The target is a nucleotidyltransferase domain-containing protein from Campylobacter, and the sequence shown may be only one domain of it.

Target sequence: MATKNEILTLLKTIKQDYQNFGLSKIGLIGSYAKGTYKENSDIDIIFDVTDELDELSKSDDKCALAYLDMMCDIKNRVELKFNKSVDVVDTGGLQPLRVRELFVKDAIYA

Starting nanobody sequence: QVQLQESGGGLVQPGGSLRLSCAASGFTVSDYSMGWFRQAPGKEREFVAASALGGRFTNYADSVKGRFTISTDNAKNTVYLQMNSLNSGDTAVYYCAAVNRPGFLGPGAEEYDYWGQGTQVTVSS

Predicted complex (target, then binder):
């Protein structure tokens, strides 16, 4: 059974792989962050990117595709490693800011 | 017919430098993610470096950070690996790899669809 710490260790590696591209935060929410997960629990991942990557992904089609490649790599690596369903959310786009803050309140970042 | 052709390998003394080249045909290197991998005798192929968005973004294995630099010449459709401060642990066959995903910087060799034949780098003791 996957543990919170095993997942966070992989997320730290992914963060290192993509930090130069603009992956600034990556972490857990949901049952894994709260410590209430069970064997059948999904893994809920959140991430944030630099303002530069956020702007580039909205204004340049090739950068938008590259941003999606990163999201897919995050999801696939975690799913393959732990054989579990994974949701990945970019929290930088959540509005209004108060909703974003509530959504990530209990996050545990790698 | 995607093809990758490495060159520039050879014998070098410890502390020396080499530049590897990977000439690409059948695709534009700036539209792909490009990687360098290496395989020493008796070991698994390991990640060395990756380049995304035509060299705009890079990733390096910890063992080569600060010593190796991946770069691209988009006009020549060629990717380079500049290797400095070489030591015996760098002795390996070096492979160029490519995938049609412009933002992939991960270390997984299985994610790359196209591979060159390799070029030998030997760091003499």
């Amino acid at each position: 059974m996957a543990t919170k710490n095993e997942i966070l260790t992989l997320l730290k590696t992914i963060k290192q792989d993509y930090q130069n591209f603009g992956l600034s935060k990556i972490g857990l929410i949901g049952s894994y962050a709260k410590g209430t997960y069970k064997e059948n629990s999904d893994i809920d991942i959140i991430f944030d990117v630099t303002d530069e990557l956020d702007e580039l992904s909205k204004s340049d089609d090739k950068c938008a595709l590259a941003y999606l490649d990163m999201m897919c790599d995050i999801k696939n690596r975690v799913e393959l490693k732990f054989n579990k369903s994974v949701d990945v959310v970019d929290t930088g786009g959540l509005q209004p800011l108060r909703v974003r803050e509530l959504f990530v309140k209990d996050a545990i970042y790698a | 017919q995607v093809q990758l052709q490495e060159s520039g390998g050879g014998l070098v003394q410890p502390g020396g430098s080499l530049r590897l080249s990977c000439a690409a045909s059948g695709f534009t290197v700036s539209d792909y993610s490009m990687g360098w991998f290496r395989q020493a005798p008796g070991k698994e192929r390991e990640f060395v470096a990756a380049s995304a968005l035509g060299g705009r973004f890079t990733n390096y294995a910890d063992s080569v950070k600060g010593r190796f630099t991946i770069s691209t010449d988009n006009a020549k459709n060629t990717v380079y690996l500049q290797m400095n401060s070489l030591n015996s642990g760098d002795t390996a066959v070096y492979y160029c790899a490519a995938v049609n995903r412009p933002g992939f910087l991960g270390p997984g060799a299985e994610e790359y669809d196209y591979w060159g034949q390799g070029t030998q780098v030997t760091v003499s003791s």

Every structure and every effect described here was computed, by comparing how well a structure prediction model rated each interface, and none was measured. Residues are numbered sequentially along each chain, not by an antibody numbering scheme.

The first variant carried G103F, a mutation in CDR3 of the nanobody. It was predicted to impair binding severely, so the starting design remained the running best. Gly103 had made a hydrogen bond from its own backbone to the target's Asp69, on a helix. With Phe103 the model no longer settled on a believable placement of the nanobody. Glycine has no side chain, so the likely problem was the bulk of the phenyl ring at a place where the backbone sat close to the target.

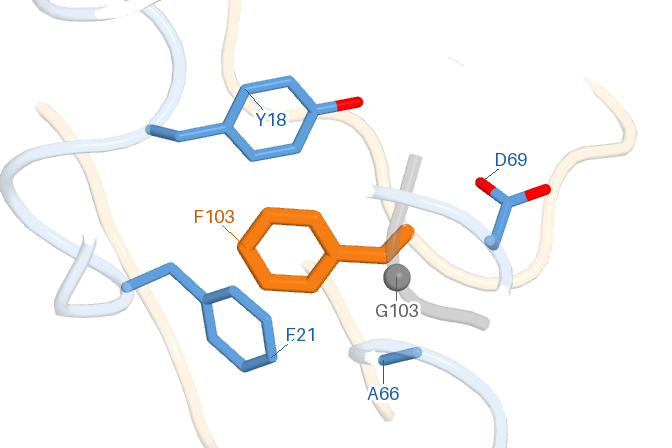
Close-up of G103F, with the old side chain in gray, the new one in orange and the target's Tyr18, Phe21, Ala66 and Asp69 in blue. In every panel, a dashed line is a polar contact in that particular model; the discussion ignores those that don't recur across predictions.

The next variant placed G103R at the same CDR3 position of the starting design. It was predicted to destabilize the complex strongly, and the running best did not change. On charge alone, an arginine near the target's Asp69 might look attractive. Yet the prediction again gave no dependable arrangement, so no new salt bridge could be claimed. Arg103 is long as well as charged, and its size may have outweighed any benefit from its charge.

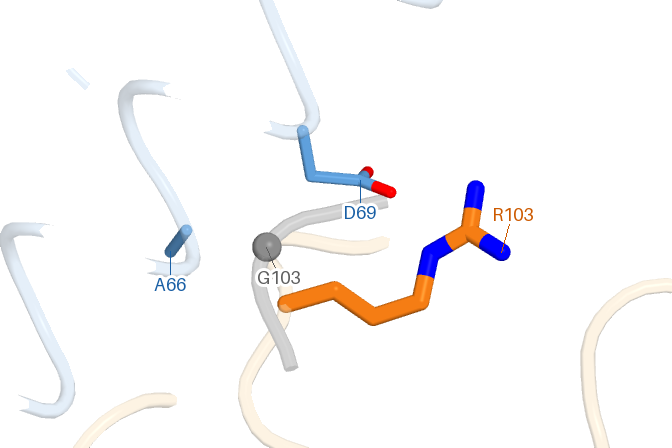
Close-up of G103R, showing the target's Ala66 and Asp69.

G106M came next, three residues further along CDR3. This mutation was also predicted to impair binding by a large margin, and the starting design was kept. Gly106 had touched the target only lightly, near Asp17, Tyr18, Asp73 and Arg77. Once Met106 replaced it, the predicted interface could not be relied on. Light contact does not mean spare room: a plausible reading is that the methionine side chain needed space that the glycine had left to the target.

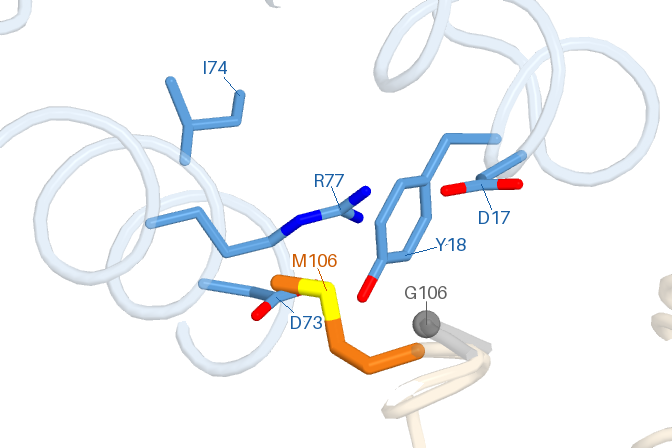
Close-up of G106M, with the variant laid onto the earlier design's pose and the target's Asp17, Tyr18, Asp73, Ile74 and Arg77 shown.

The following variant returned to position 103 with G103V. The complex was predicted to be much less stable, and the running best stood. Valine is smaller than phenylalanine or arginine, but it still puts a branched side chain where Gly103 had bonded through its backbone to the target's Asp69. That contact could no longer be placed with any confidence. Since an aromatic, a charged and a small aliphatic side chain all fared badly, added bulk is the simplest shared explanation.

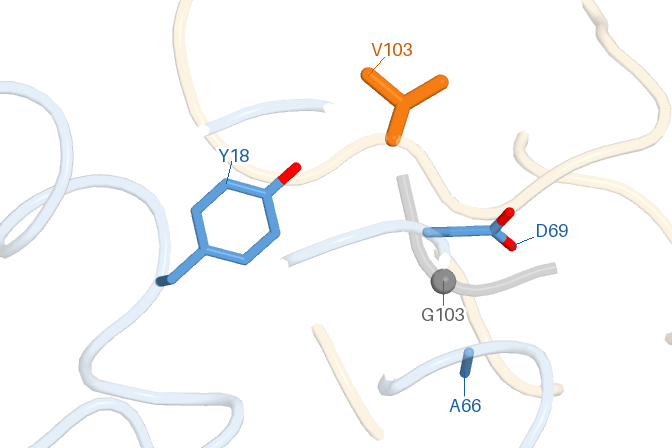
Close-up of G103V, with the variant laid onto the earlier design's pose and the target's Tyr18, Ala66 and Asp69 shown.

G106E then tested a negative side chain at the other CDR3 glycine. It was predicted to impair binding, though less drastically than G106M had, and it was not carried forward. The glycine's surroundings on the target include a positive residue, Arg77, but also two negative ones, Asp17 and Asp73. The model found no trustworthy position for Glu106, so neither attraction nor repulsion can be assigned. Added size again fits the result, while the contacts do not explain why the loss was milder.

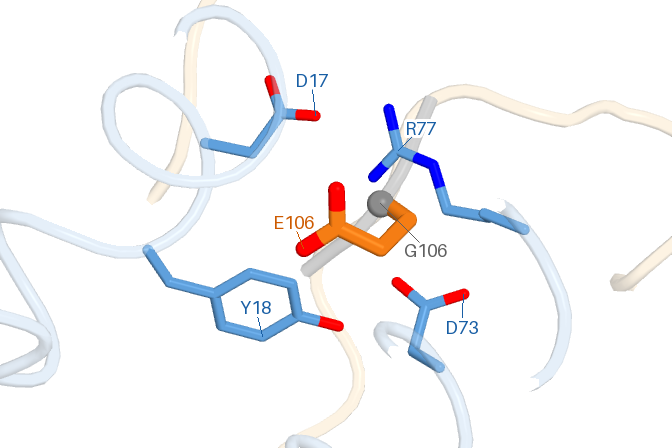
Close-up of G106E, with the variant laid onto the earlier design's pose and the target's Asp17, Tyr18, Asp73 and Arg77 shown.

The next mutation, L53W, was in CDR2. It was predicted to improve binding greatly, and this variant became the running best. Leu53 had rested against the target's Lys62 and Ala66. Trp53 instead covered Leu56, Asp60, Lys62 and Cys63, a broader patch that suits a large aromatic side chain. The whole pose also moved: the nanobody's Asn59 exchanged its hydrogen bond to Asp17 for one to Asn20, and Arg101 came to lie against Asp73. The gain may therefore owe as much to the new placement as to the tryptophan itself.

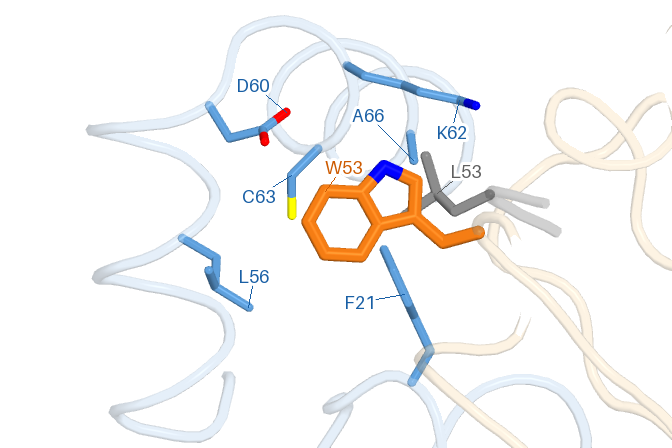
Close-up of L53W, showing the target's Phe21, Leu56, Asp60, Lys62, Cys63 and Ala66.

On that new background, R56L changed another CDR2 residue. The variant was predicted to bind far less well, and the design with Trp53 was retained. Arg56 had formed a salt bridge with the target's Glu52. Leucine has no charge and cannot replace that interaction, which probably contributed to the loss. No reliable pose emerged for Leu56, so its new surroundings remain unknown.

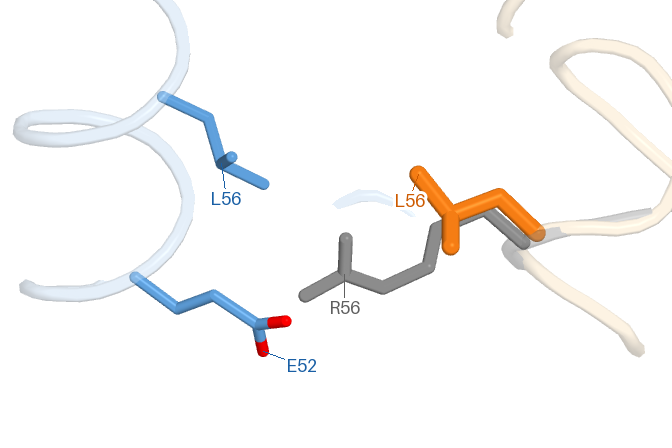
Close-up of R56L, with the variant laid onto the earlier design's pose and the target's Glu52 and Leu56 shown.

L105W followed in CDR3. It was predicted to destabilize the complex severely, and the running best was unchanged. Leu105 had done two jobs: its backbone hydrogen-bonded to the backbone of the target's Asp17, and its side chain nestled against Asn20 and Phe21. Tryptophan is also hydrophobic, so greasiness was not what it lacked. It is much larger, however, and may not have fitted the space leucine had filled. The prediction offered no firm replacement contacts.

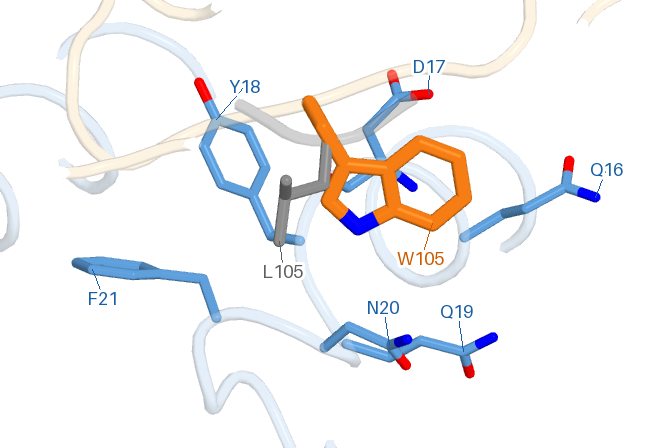
Close-up of L105W, with the variant laid onto the earlier design's pose and the target's Gln16, Asp17, Tyr18, Gln19, Asn20 and Phe21 shown.

G103F was then tried again, this time alongside Trp53. It was once more predicted to impair binding severely, and it was set aside. In the shifted pose, Gly103 no longer bonded to Asp69 and only brushed the target's Asp17, Tyr18, Phe21 and Ala66. Aromatic and aliphatic neighbors might seem to welcome a phenylalanine, but the interface could not be modelled with confidence. Lack of room remains the likeliest reason.

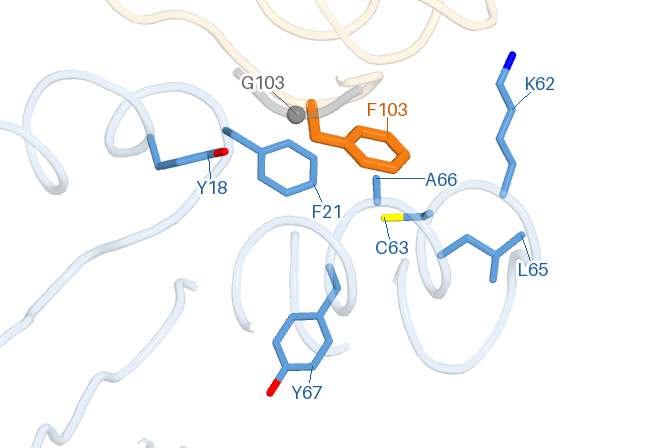
Close-up of G103F, with the variant laid onto the earlier design's pose and the target's Tyr18, Phe21, Lys62, Cys63, Leu65, Ala66 and Tyr67 shown.

E111G altered a residue near the end of CDR3. It was predicted to improve binding, and the variant became the running best. At first sight this is surprising, because Glu111 had formed a salt bridge with the target's Arg77 and Gly111 made no steady contact at all. Elsewhere, though, the nanobody's Arg101 gained a salt bridge with Asp69 and no longer lay close to the like-charged Arg77. That better use of Arg101 may have more than repaid the lost salt bridge, along with a lost hydrogen bond from Asn59 to Asn20.

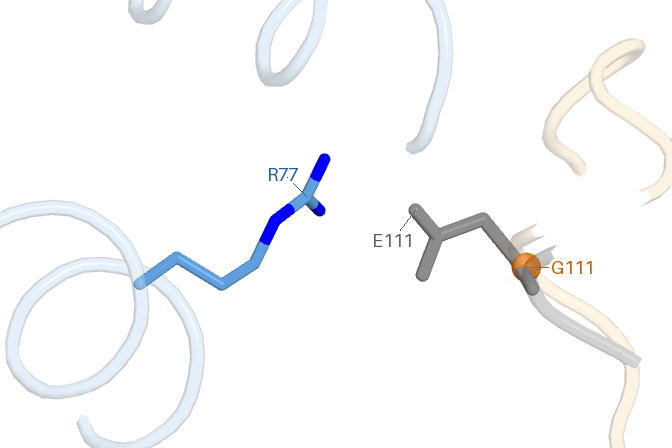
Close-up of E111G, showing the target's Arg77.

R56L was repeated with Gly111 in place. It was again predicted to impair binding, this time by a plain rather than a large margin, and the running best held. Arg56 still paired with the target's Glu52 before the change. Afterwards the nanobody's Leu56 only grazed the target's own Leu56. One slight hydrophobic touch seems a poor exchange for a salt bridge, and the loss of charge fits both tests of this mutation.

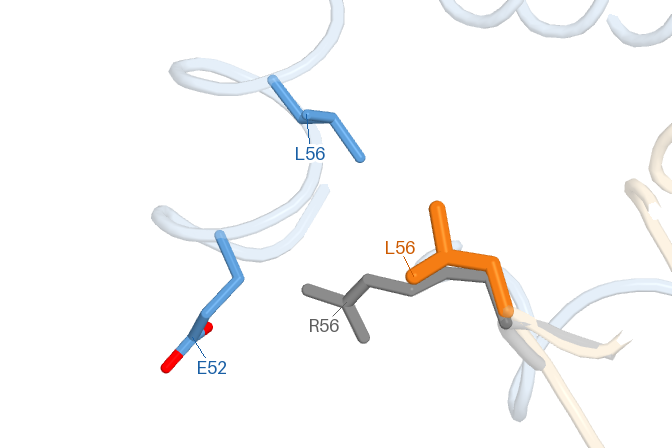
Close-up of R56L, showing the target's Glu52 and Leu56.

The next variant, G103M, put a flexible side chain at the CDR3 glycine. It was predicted to destabilize the complex by a large margin, and it was dropped. Gly103 had lain lightly beside the target's Asp17, Tyr18, Phe21 and Ala66. Met103 left the model without a convincing pose. Methionine can bend more easily than valine or phenylalanine, but this did not rescue the design, which again points to a shortage of space.

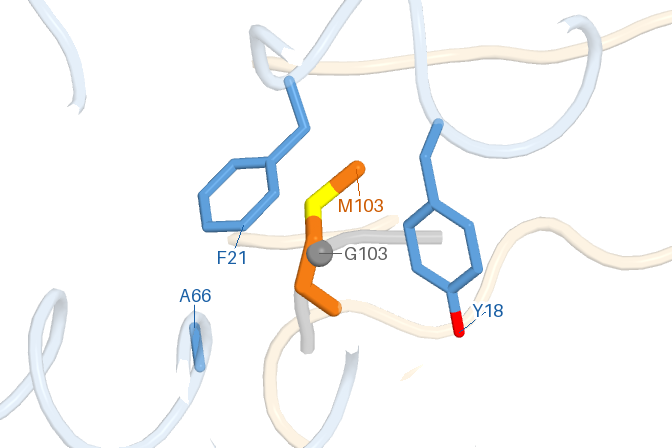
Close-up of G103M, showing the target's Tyr18, Phe21 and Ala66.

W53A revisited the CDR2 position that had earlier gone from leucine to tryptophan. It was predicted to improve binding, and it became the running best. Trp53 had covered the target's Leu56, Asp60, Lys62 and Cys63, whereas Ala53 kept only Cys63. In return, the nanobody's Arg56 gained a salt bridge with Asp60 and packed on Cys63. The small alanine may have made room for Arg56 to reach them. The nanobody's Pro107 lost its contact with Gln16, evidently at no great cost.

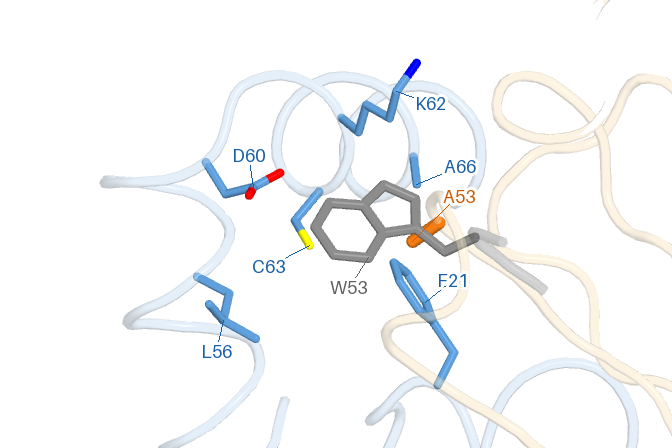
Close-up of W53A, showing the target's Phe21, Leu56, Asp60, Lys62, Cys63 and Ala66.

F57L changed the aromatic residue of CDR2. It was predicted to impair binding severely, so the running best stayed in place. Phe57 had packed on the target's Phe21, Glu52, Leu53 and Leu56. Leu57 kept all of these except Leu53, and the nanobody's Ala52 and Arg56 even gained contacts, with Phe21 and Leu56 respectively. The contact changes look too small for so large a loss. The missing aromatic ring is a possible cause, but not a proven one.

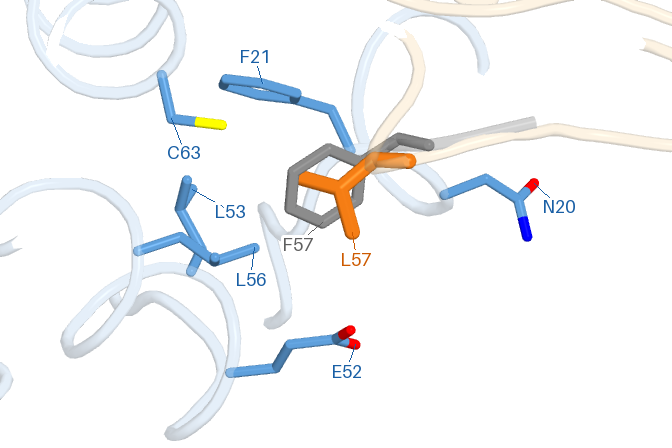
Close-up of F57L, showing the target's Asn20, Phe21, Glu52, Leu53, Leu56 and Cys63.

F57Q put a polar side chain at the same place. The complex was predicted to be less stable, though the drop was smaller than with leucine, and the variant was not adopted. Gln57 held on to the target's Phe21 but lost Glu52, Leu53 and Leu56. Arg56 also moved its packing from Cys63 to Leu56. Losing the ring's broad hydrophobic contact fits the decline, but the contacts do not show why glutamine did better than leucine.

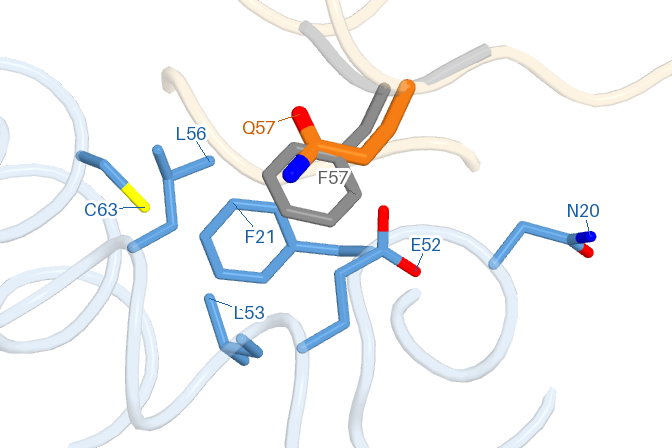
Close-up of F57Q, showing the target's Asn20, Phe21, Glu52, Leu53, Leu56 and Cys63.

F57A cut the side chain back to a single methyl group. Binding was predicted to weaken greatly, and the running best was kept. The nanobody shifted, and Ala57 met only the target's Tyr18. Contacts made by Arg56 with Cys63, Asn59 with Asn20 and Arg101 with Asp73 all disappeared, while Pro102 gained one with Leu65. Without the bulk of Phe57, the previous placement was probably harder to hold.

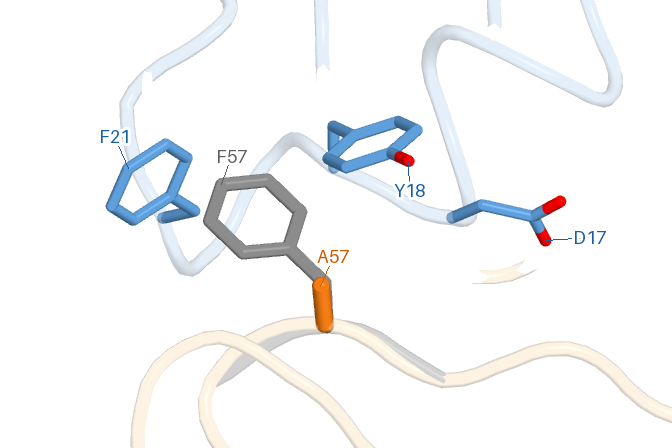
Close-up of F57A, with the old binder laid onto the new pose and the target's Asp17, Tyr18 and Phe21 shown.

G106Y brought a large aromatic side chain to CDR3. It was predicted to impair binding by a large margin, leaving the running best as it was. Gly106 had by now formed a backbone-to-backbone hydrogen bond with the target's Asp17. Tyr106 packed on Asp17 instead, and neighboring Leu105 lost its own backbone bond to that residue. Phe104 also left Tyr18, though Phe57 gained Cys63. The tyrosine's bulk probably disturbed this closely fitted stretch of the loop.

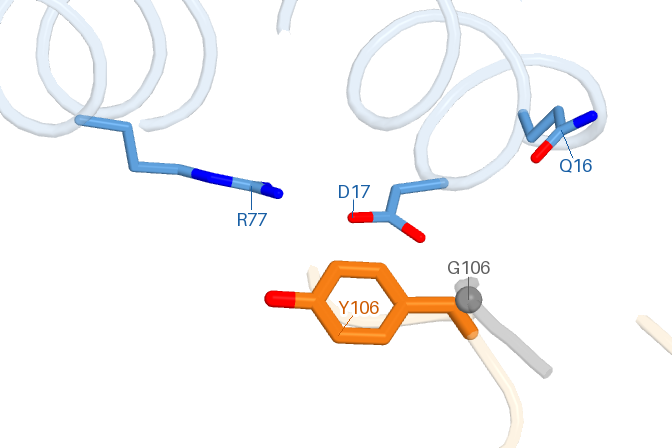
Close-up of G106Y, showing the target's Gln16, Asp17 and Arg77.

F57R tested a positive charge in CDR2. It was predicted to destabilize the complex severely, and it was not carried forward. Arg57 did find partners: its side chain hydrogen-bonded to the backbone of the target's Phe21 and formed a salt bridge with Glu52. But contacts with Leu53 and Leu56 were gone, and Arg101 lost its salt bridge with Asp69 and came near the like-charged Arg77. The new polar contacts apparently did not make up for these losses.

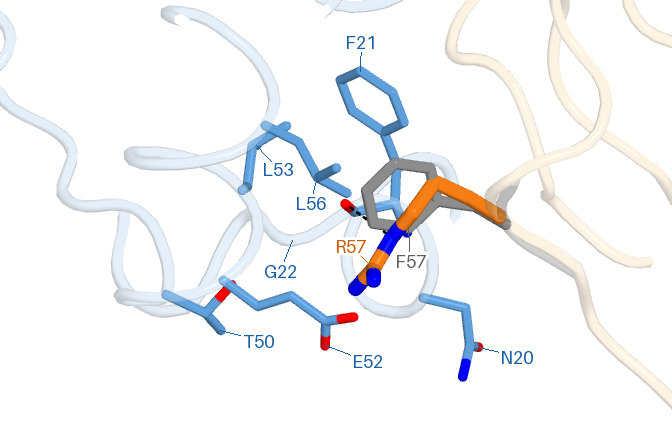
Close-up of F57R, showing the target's Asn20, Phe21, Gly22, Thr50, Glu52, Leu53 and Leu56.

S30Y introduced an aromatic residue in CDR1. It was predicted to leave binding essentially unchanged, so the running best was not replaced. Ser30 had packed on the target's Lys62, and Tyr30 did the same. Around it, Ala53 gained contact with Lys62, while Arg56 exchanged Cys63 for Leu56. The larger side chain added little that was new, which agrees with the neutral result.

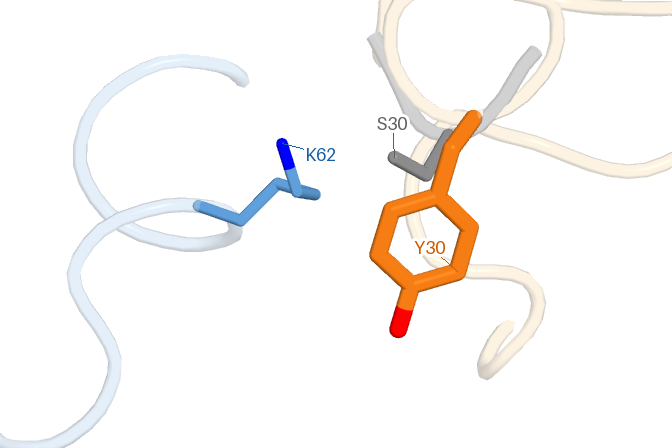
Close-up of S30Y, showing the target's Lys62.

The overall best design was therefore the one reached with W53A. It differs from the start at two positions, with Ala53 for leucine and Gly111 for glutamate, and it is predicted to bind far better than the starting nanobody.

Final nanobody sequence: QVQLQESGGGLVQPGGSLRLSCAASGFTVSDYSMGWFRQAPGKEREFVAASAAGGRFTNYADSVKGRFTISTDNAKNTVYLQMNSLNSGDTAVYYCAAVNRPGFLGPGAEGYDYWGQGTQVTVSS

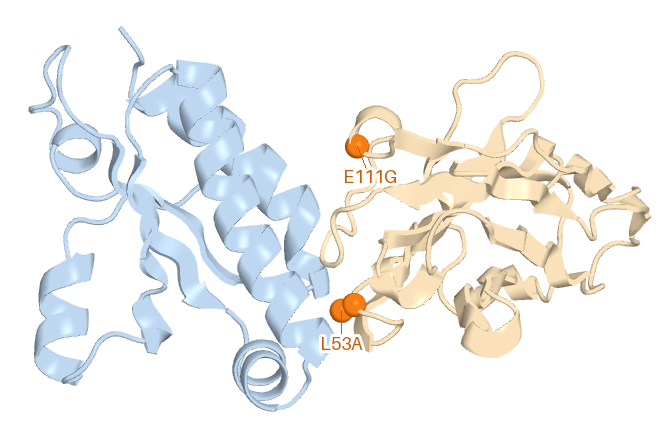
The whole final complex, with the target in pale blue, the binder in pale orange and the side chains that differ from the start as orange spheres.

The predictions favor a binder that meets this largely helical surface with one aromatic anchor, well-placed charges and a slim CDR3. At position 57, phenylalanine is preferred: leucine, glutamine, alanine and arginine all did worse. It lies against the target's Phe21, Glu52, Leu53 and Leu56. At position 56, arginine is favored over leucine, the only alternative tried, and in the final design it pairs with Asp60. Arg101, facing Asp69 and Asp73, and Asp31, facing Lys62, also match opposite charges, though neither was varied.

In CDR3, positions 103 and 106 favor glycine. Every larger side chain tried at either one was predicted to weaken binding, whatever its chemistry, so bulk is best avoided there. Leu105 suits its place beside Asn20 and Phe21, and the single test of tryptophan there went badly. Position 30 appears tolerant.

Position 53 calls for more care. Tryptophan was favored over leucine in the first pose and alanine over tryptophan later, but alanine was never compared directly with leucine. Likewise, losing the salt bridge of Glu111 coincided with a better arrangement of Arg101. The predictions thus favor judging a mutation by the whole interface it leaves behind, not only by the contacts of the residue that changed.